Student: The target is a 4Fe-4S ferredoxin-type domain-containing protein from Chloroflexota: MENTLRSERKATEPSRIVFNRDRCKGCSYCVYFCAKEVLEMSEETNQKGYLLPKVADESKCSGCRLCEAICPDFALRVISANADEEE

The starting antibody Fv is: VH: QVQLVQSGAEVKKPGSSVKVSCKASGGSFRNAVISWVRQAPGQGLEWMGGIIPMSDSANYAQKFQGRVTITADESTSTAYMELSSLRSEDTAVYYCARLDLTYDDDDGSPRMSGAIWGQGTTVTVSS VL: QSALTQPASVSASPGQSITISCTGTSSDVGRLYLVSWYQQHPGKAPKLLIFDDSKRPSGVSHRFSGSKSGNTASLTISGLQAEDEADYYCSSLARGAREVFGTGTKVTVL

Predicted complex (target, then binder):
Amino acid sequence: MENTLRSERKATEPSRIVFNRDRCKGCSYCVYFCAKEVLEMSEETNQKGYLLPKVADESKCSGCRLCEAICPDFALRVISANADEEE
Amino acid sequence: QVQLVQSGAEVKKPGSSVKVSCKASGGSFRNAVISWVRQAPGQGLEWMGGIIPMSDSANYAQKFQGRVTITADESTSTAYMELSSLRSEDTAVYYCARLDLTYDDDDGSPRMSGAIWGQGTTVTVSS
Amino acid sequence: QSALTQPASVSASPGQSITISCTGTSSDVGRLYLVSWYQQHPGKAPKLLIFDDSKRPSGVSHRFSGSKSGNTASLTISGLQAEDEADYYCSSLARGAREVFGTGTKVTVL
Repeated sequence: MENTLRSERKATEPSRIVFNRDRCKGCSYCVYFCAKEVLEMSEETNQKGYLLPKVADESKCSGCRLCEAICPDFALRVISANADEEE
Repeated sequence: QVQLVQSGAEVKKPGSSVKVSCKASGGSFRNAVISWVRQAPGQGLEWMGGIIPMSDSANYAQKFQGRVTITADESTSTAYMELSSLRSEDTAVYYCARLDLTYDDDDGSPRMSGAIWGQGTTVTVSS
Repeated sequence: QSALTQPASVSASPGQSITISCTGTSSDVGRLYLVSWYQQHPGKAPKLLIFDDSKRPSGVSHRFSGSKSGNTASLTISGLQAEDEADYYCSSLARGAREVFGTGTKVTVL
């Protein structure tokens, strides 16, 4: 069956990862243990001198929330773009 | 107090598949990283792939891509590694290893104290 | 992809110190990678000695220390003892929990 059964599908926005820069102490575990490789370490530091992670490719985020669960500093959250309006 | 217990030794014919289990006890299985590493006789350690149960995602070394499947079952705290199209050079000891993220109670710095290895599973591929 | 390069063997007398190097051949061992070190006695599973480049798990002797500079990681064993005779492997952890092991070093205590 070719793709003519549905000519278009509504794109689902990826989950977003939001950082509280002042809480992060740069352990880097959110980067290493993201199986989808959404995050990478940046060259930027916060005011206390800790090296910060950044989003490398947000479109790869599956929304699993592992990075949120393992962060010892509670320095990030995973926000689903559309999940707040659905159950 | 994490422990990993693997399934028993297997003798397989070329062209068949093997599925090795790795049952974890202690610690949070959902947050763990379960890696599979093999060691052929007289050879070094070779990473095959790994899975993070919470993300339900596995990554594989390029050498094994297409022949290996790694899965996890959270209800039984068990990871599995299946290697297909076996050849004689797949004769090895297959290890699972678990990396648990923990943090120092004094300063909150990360510790990886749960880098625990299973006992190994010998897979022999012969005619 | 490519195994990390380690010396094939190192030997020393009891009480001496040795250092084992670990260098990427096609990968960077630098700031974007976390290095671990493992000890393996014959017929046994590997045992973690060092993680996060330089940290020791509980129960690992302070005689083992790890460091990293540039693209080279090092394991130092001080006060060498007979039971330190074993194979030693480094590993490099990258994004996505991907891991590469070193070629391994046999340590002989003379």

Tutor: All structures and binding effects here are model predictions, so experiments might show something different.

Student: What does H:L101→V/L:Y33→N do, numbering each chain sequentially and leaving target residues unprefixed?

Tutor: In heavy-chain CDR-H3, H:L101 rests against Y29, F33 and I70, while L:Y33 in light-chain CDR-L1 grazes Y32. The mutant ranks far lower, so the starting design remains the parent sequence. No reliable binding pose emerges. Valine may be too short for that hydrophobic patch, though either substitution could be responsible.

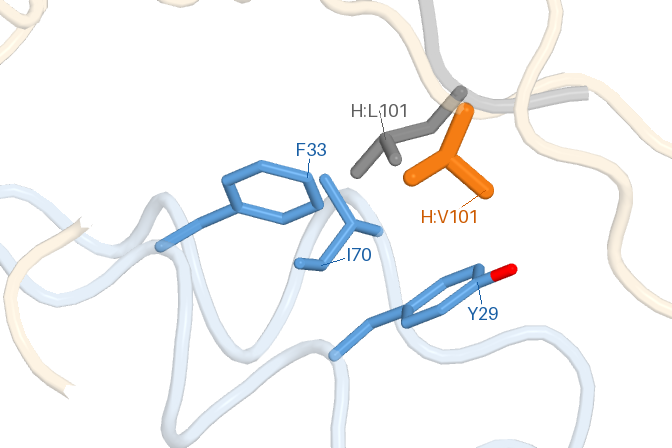
H:L101→V beside Y29, F33 and I70, with the old side chain gray, the new one orange and target residues blue. Here and below, any dashes link polar atoms that lie close in one sampled model; the text follows the consensus of the predictions, so the two can differ.

Student: And H:P110→L/L:R31→I?

Tutor: H:P110 in CDR-H3 contacts C27 and Y29; L:R31 in CDR-L1 only brushes Y32, E43 and L51. This pair is predicted to diminish binding. The leucine meets A69 and I70, with a backbone hydrogen bond to A69, but H:Y103 loses its bond to I70 and H:L101 leaves Y29. Those losses may outweigh the gains.

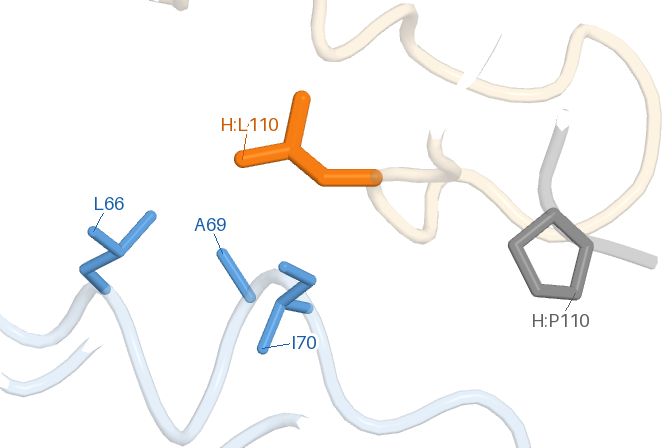
H:P110→L near L66, A69 and I70, with the old binder laid onto the new pose.

Student: What about H:S55→D/L:L93→R?

Tutor: H:S55 in CDR-H2 touches C64, and L:L93 in CDR-L3 touches F33. The mutant is predicted to bind better and becomes the parent sequence. The pose shifts, placing the aspartate against K36 and the arginine against Y32, which also gains H:V33 and H:L99 as partners. An acid plausibly suits the positive lysine, and arginine can stack on aromatic rings, but neither substitution is isolated.

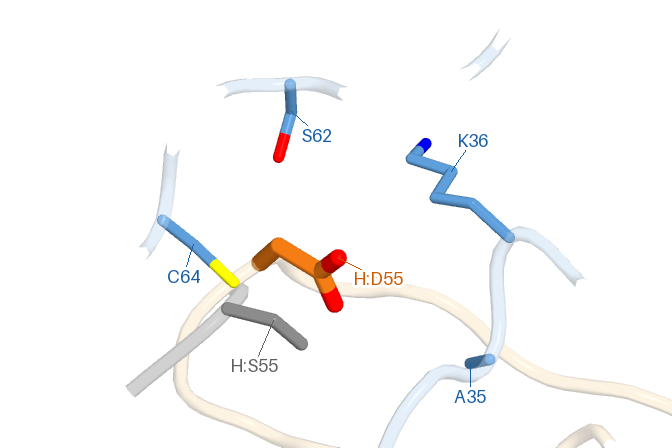
H:S55→D with A35, K36, S62 and C64.

Student: How does H:P110→L/L:D28→N fare on that background?

Tutor: H:P110 now lies against I70, C71 and P72, while L:D28 in CDR-L1 has no stable contact. The mutant ranks about level and is not kept. Leucine again bonds to the A69 backbone, but H:S109 leaves P72, and L:R95 trades its E40 salt bridge for bonds to the E37 and L39 backbones. The exchanges may cancel.

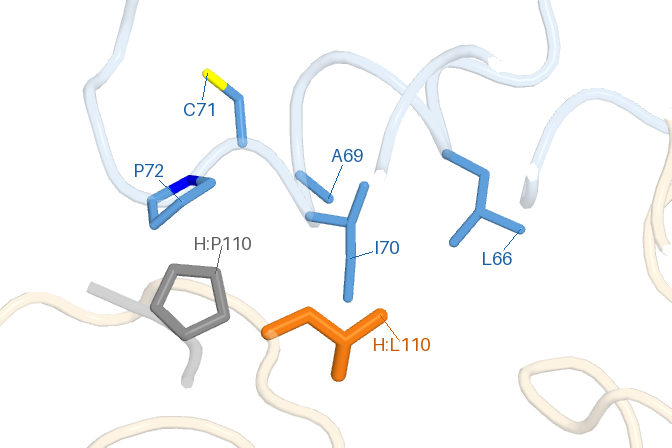
H:P110→L among L66, A69, I70, C71 and P72.

Student: What happens with H:S109→F/L:R93→L?

Tutor: H:S109 in CDR-H3 contacts P72 and F74, and L:R93 leans on Y32. The calculation strongly disfavors this mutant. The phenylalanine finds no lasting partner, the restored leucine returns to F33, and H:V33 loses Y32. Giving up packing at both sites probably explains the drop.

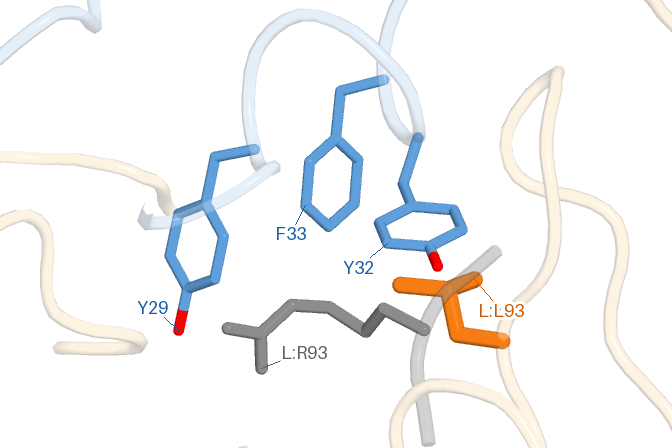
L:R93→L beside Y29, Y32 and F33.

Student: And L:G96→S/L:A97→P?

Tutor: These CDR-L3 residues form backbone-to-backbone hydrogen bonds with V31 and Y32, respectively. The mutant is predicted to bind far worse, and it cannot be placed confidently on the target. Proline lacks a backbone NH to donate, and serine may resist a turn that glycine allows, so either could disrupt the pairing.

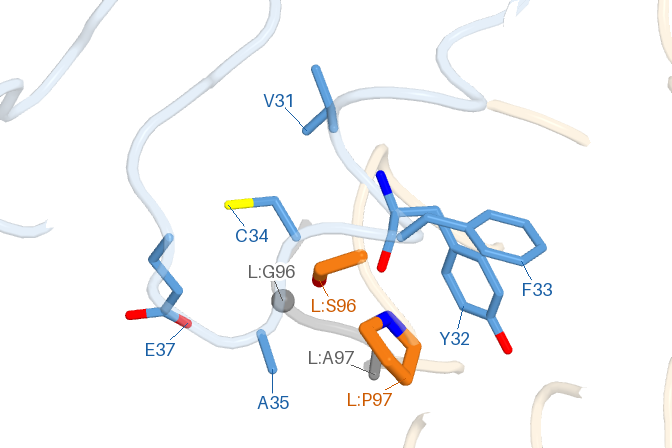
L:G96→S/L:A97→P laid onto the earlier design's pose, near V31, Y32, F33 and A35.

Student: What does H:D55→T/L:L34→F do?

Tutor: H:D55 sits against K36, and L:L34 in CDR-L1 against C27. This mutant underperforms in silico. The phenylalanine keeps C27, but the threonine contacts L66 instead, and H:S57 loses its hydrogen bond to K36. A looser hold on that lysine may contribute.

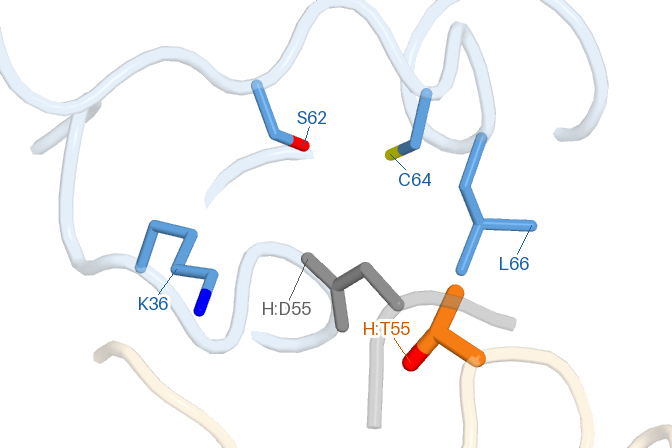
H:D55→T with K36, S62, C64 and L66.

Student: How about L:R93→S/L:A97→P?

Tutor: Both original residues engage Y32, L:R93 by packing and L:A97 through its backbone. The pair is predicted to diminish binding sharply. Serine hardly reaches Y32, proline holds no contact, and the pose shifts, separating H:I52 from F33. Losing both holds on Y32 is the likely cause.

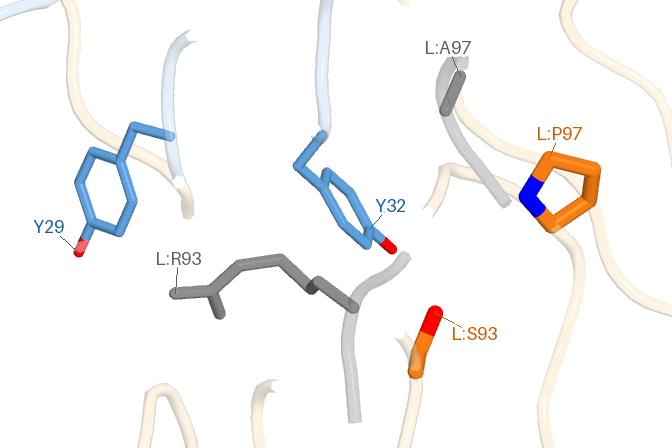
L:R93→S/L:A97→P near Y29 and Y32.

Student: What about L:D52→F alone?

Tutor: L:D52 in CDR-L2 lies against Y29 and hydrogen-bonds to it. The mutant ranks much lower. Phenylalanine touches both Y29 and F33 but cannot make that bond, suggesting that a small polar partner matters more here than added hydrophobic surface.

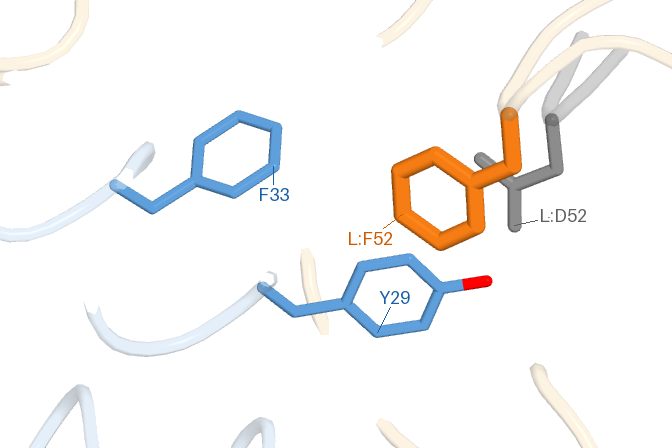
L:D52→F beside Y29 and F33, with the old binder laid onto the new pose.

Student: And L:A97→L alone?

Tutor: L:A97 contributes its backbone bond to Y32. The substitution is predicted to boost binding and joins the parent sequence. Leucine preserves the bond while reaching F33 and A35, and L:R95 gains bonds to the E37 and L39 backbones. It likely helps by covering nonpolar surface without disturbing the backbone pairing.

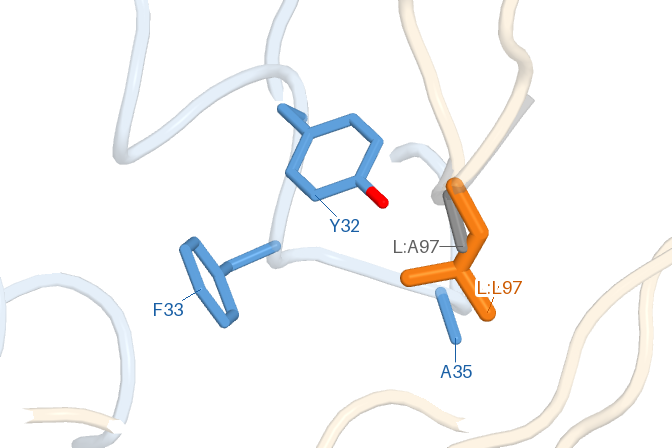
L:A97→L with Y32, F33 and A35.

Student: What comes of L:G96→F/L:L97→Y?

Tutor: L:G96 bonds to the V31 backbone, while L:L97 bonds to Y32 and covers F33 and A35. The mutant is heavily disfavored by the calculation. With no dependable pose to inspect, crowding by two aromatic rings is only a guess.

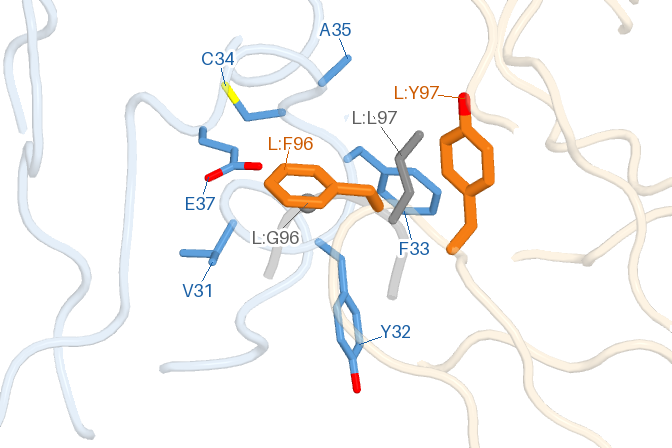
L:G96→F/L:L97→Y near V31, Y32, F33 and A35.

Student: How does H:S57→E/H:M112→P do?

Tutor: H:S57 in CDR-H2 hydrogen-bonds to K36, and H:M112 in CDR-H3 contacts Y29, Y32 and F33. Predicted binding is essentially unchanged, so the parent sequence stays. Glutamate forms a salt bridge with K36, while proline keeps Y29 and F33 but loses Y32. A gain may offset a loss, or both may matter little.

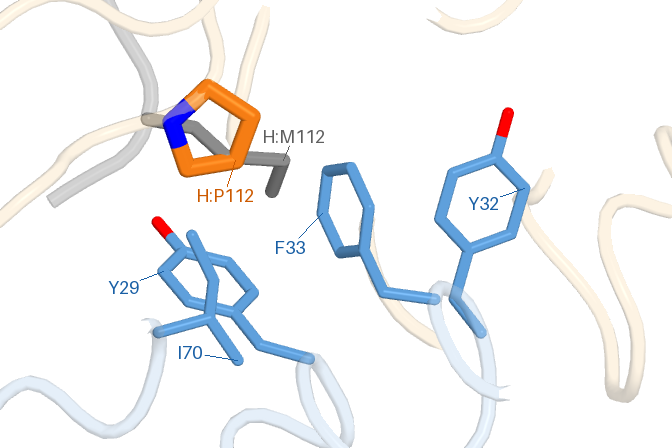
H:M112→P among Y29, Y32, F33 and I70.

Student: And H:S57→G/H:N59→Y?

Tutor: H:S57 holds K36, and its CDR-H2 neighbor H:N59 bonds to the A35 backbone. This mutant underperforms badly in silico. Tyrosine bonds to the A35 and K36 backbones, but glycine makes no stable contact, and H:I52 and H:M54 both leave L66. The larger ring or the more flexible glycine may unsettle the loop.

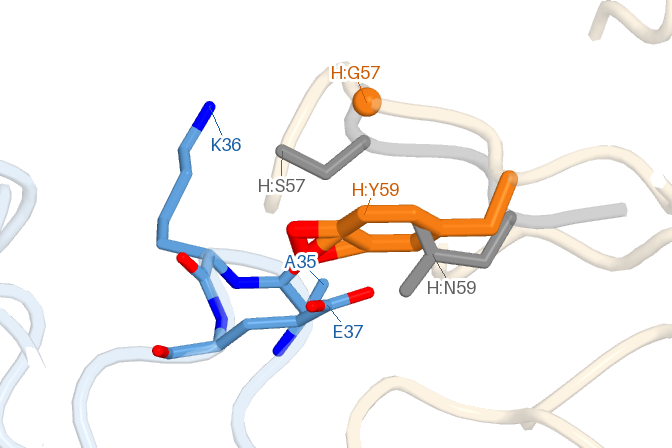
H:S57→G/H:N59→Y beside A35, K36 and E37.

Student: What does H:S57→Q do by itself?

Tutor: The serine both touches K36 and bonds to it. The mutant ranks about the same and is not carried forward. Glutamine retains the hydrogen bond, so this position seems to accept different polar partners for the lysine.

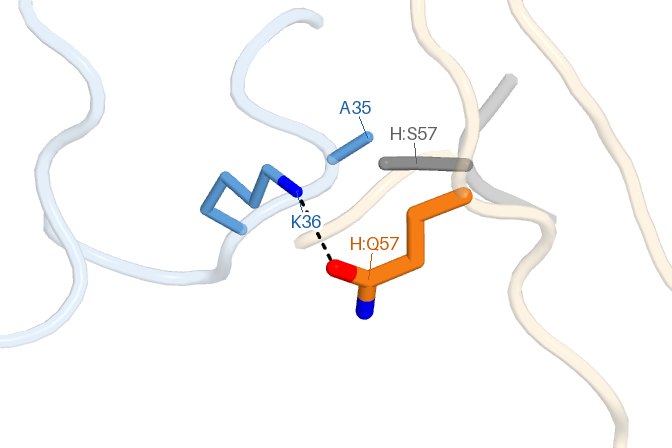
H:S57→Q with A35 and K36.

Student: What about H:S109→R/H:P110→Y?

Tutor: H:S109 touches F74, and H:P110 spans A69, I70, C71, P72 and F74. The mutant outperforms in silico and becomes the parent sequence. Arginine lies against A69 and F74, while tyrosine covers L66 and A69 and bonds backbone-to-backbone with A69, although H:M112 loses its aromatic partners. Leucine at H:110 makes that same bond in mutants that do not improve, so the new side-chain packing is the likelier explanation. Neither substitution can be credited separately.

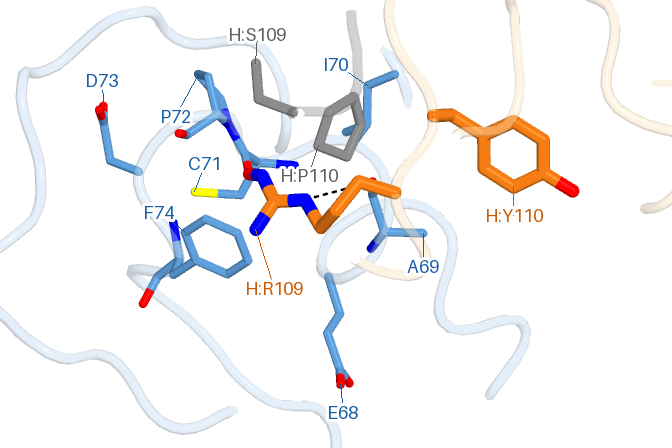
H:S109→R/H:P110→Y near A69, I70, P72 and F74, with the old binder laid onto the new pose.

Student: And H:A115→T/L:A94→G?

Tutor: H:A115 in CDR-H3 has no consistent contact, and L:A94 in CDR-L3 just skims Y32. The calculation shows no real preference, leaving the parent sequence in place. Both replacements remain just as peripheral, which probably explains the tie.

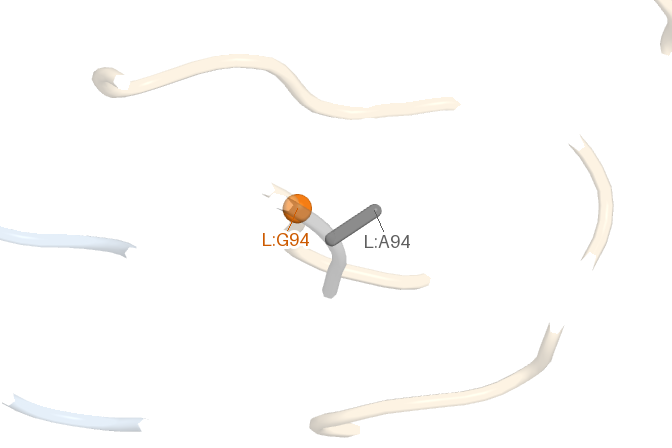
L:A94→G, with no target residue close enough to be drawn.

Student: How about L:A94→L/L:G96→F?

Tutor: L:A94 grazes Y32, and L:G96 pairs with the V31 backbone. The mutant is predicted to bind much worse. Leucine only brushes V31 and Y32, while phenylalanine keeps the backbone bond and reaches A35 and E37. However, L:L97 loses F33 and L:R95 no longer lies against E37, so the added bulk may displace useful neighbors.

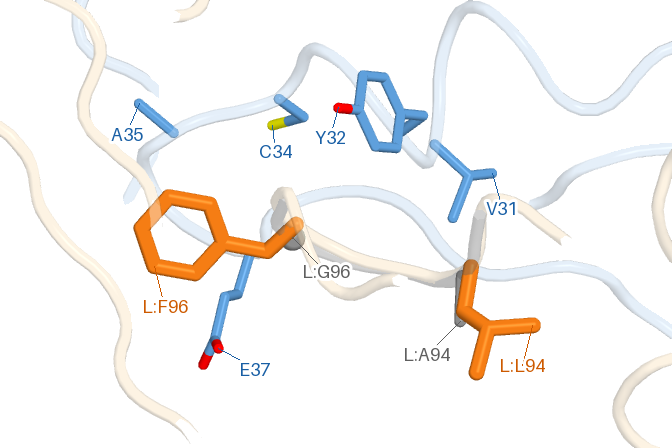
L:A94→L/L:G96→F near V31, Y32, A35 and E37.

Student: Which design is best overall?

Tutor: The one carrying H:S55→D/H:S109→R/H:P110→Y/L:L93→R/L:A97→L ranks far higher than the start, and its interface is predicted with confidence. Its sequence is: VH: QVQLVQSGAEVKKPGSSVKVSCKASGGSFRNAVISWVRQAPGQGLEWMGGIIPMDDSANYAQKFQGRVTITADESTSTAYMELSSLRSEDTAVYYCARLDLTYDDDDGRYRMSGAIWGQGTTVTVSS VL: QSALTQPASVSASPGQSITISCTGTSSDVGRLYLVSWYQQHPGKAPKLLIFDDSKRPSGVSHRFSGSKSGNTASLTISGLQAEDEADYYCSSRARGLREVFGTGTKVTVL

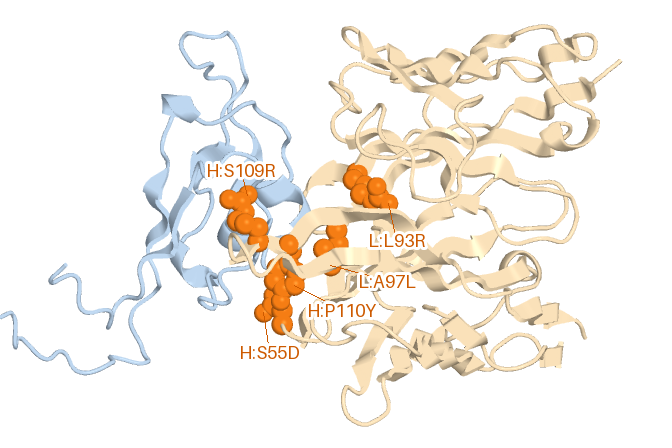
The whole final complex, with the target pale blue, the binder pale orange and side chains that differ from the start as orange spheres.

Student: What does this target want from a binder?

Tutor: The predictions favor surrounding the aromatic helix residues Y29, Y32 and F33. That means a hydrogen-bonding aspartate at L:52 for Y29, arginine at L:93 against Y32, and leucines at L:97 and H:101 against F33. The evidence is cleanest for L:52 and L:97, where substitutions occur alone.

They also favor CDR-L3 backbone pairing with V31 and Y32, with glycine at L:96. Nearby, L:R95 and L:R98 engage E37, H:N59 bonds to A35, and K36 takes a polar partner at H:57. Aspartate at H:55 belongs to a favored pair, though it has no clear contact in the final complex. Around L66, A69 and F74, the predictions prefer arginine and tyrosine together at H:109 and H:110.

They argue against phenylalanine at L:52 and, on the evidence of paired substitutions, against replacing L:G96, putting proline at L:97, or shortening L:R93 or H:L101. New contacts tend to be favored only when the hold on the aromatic helix survives.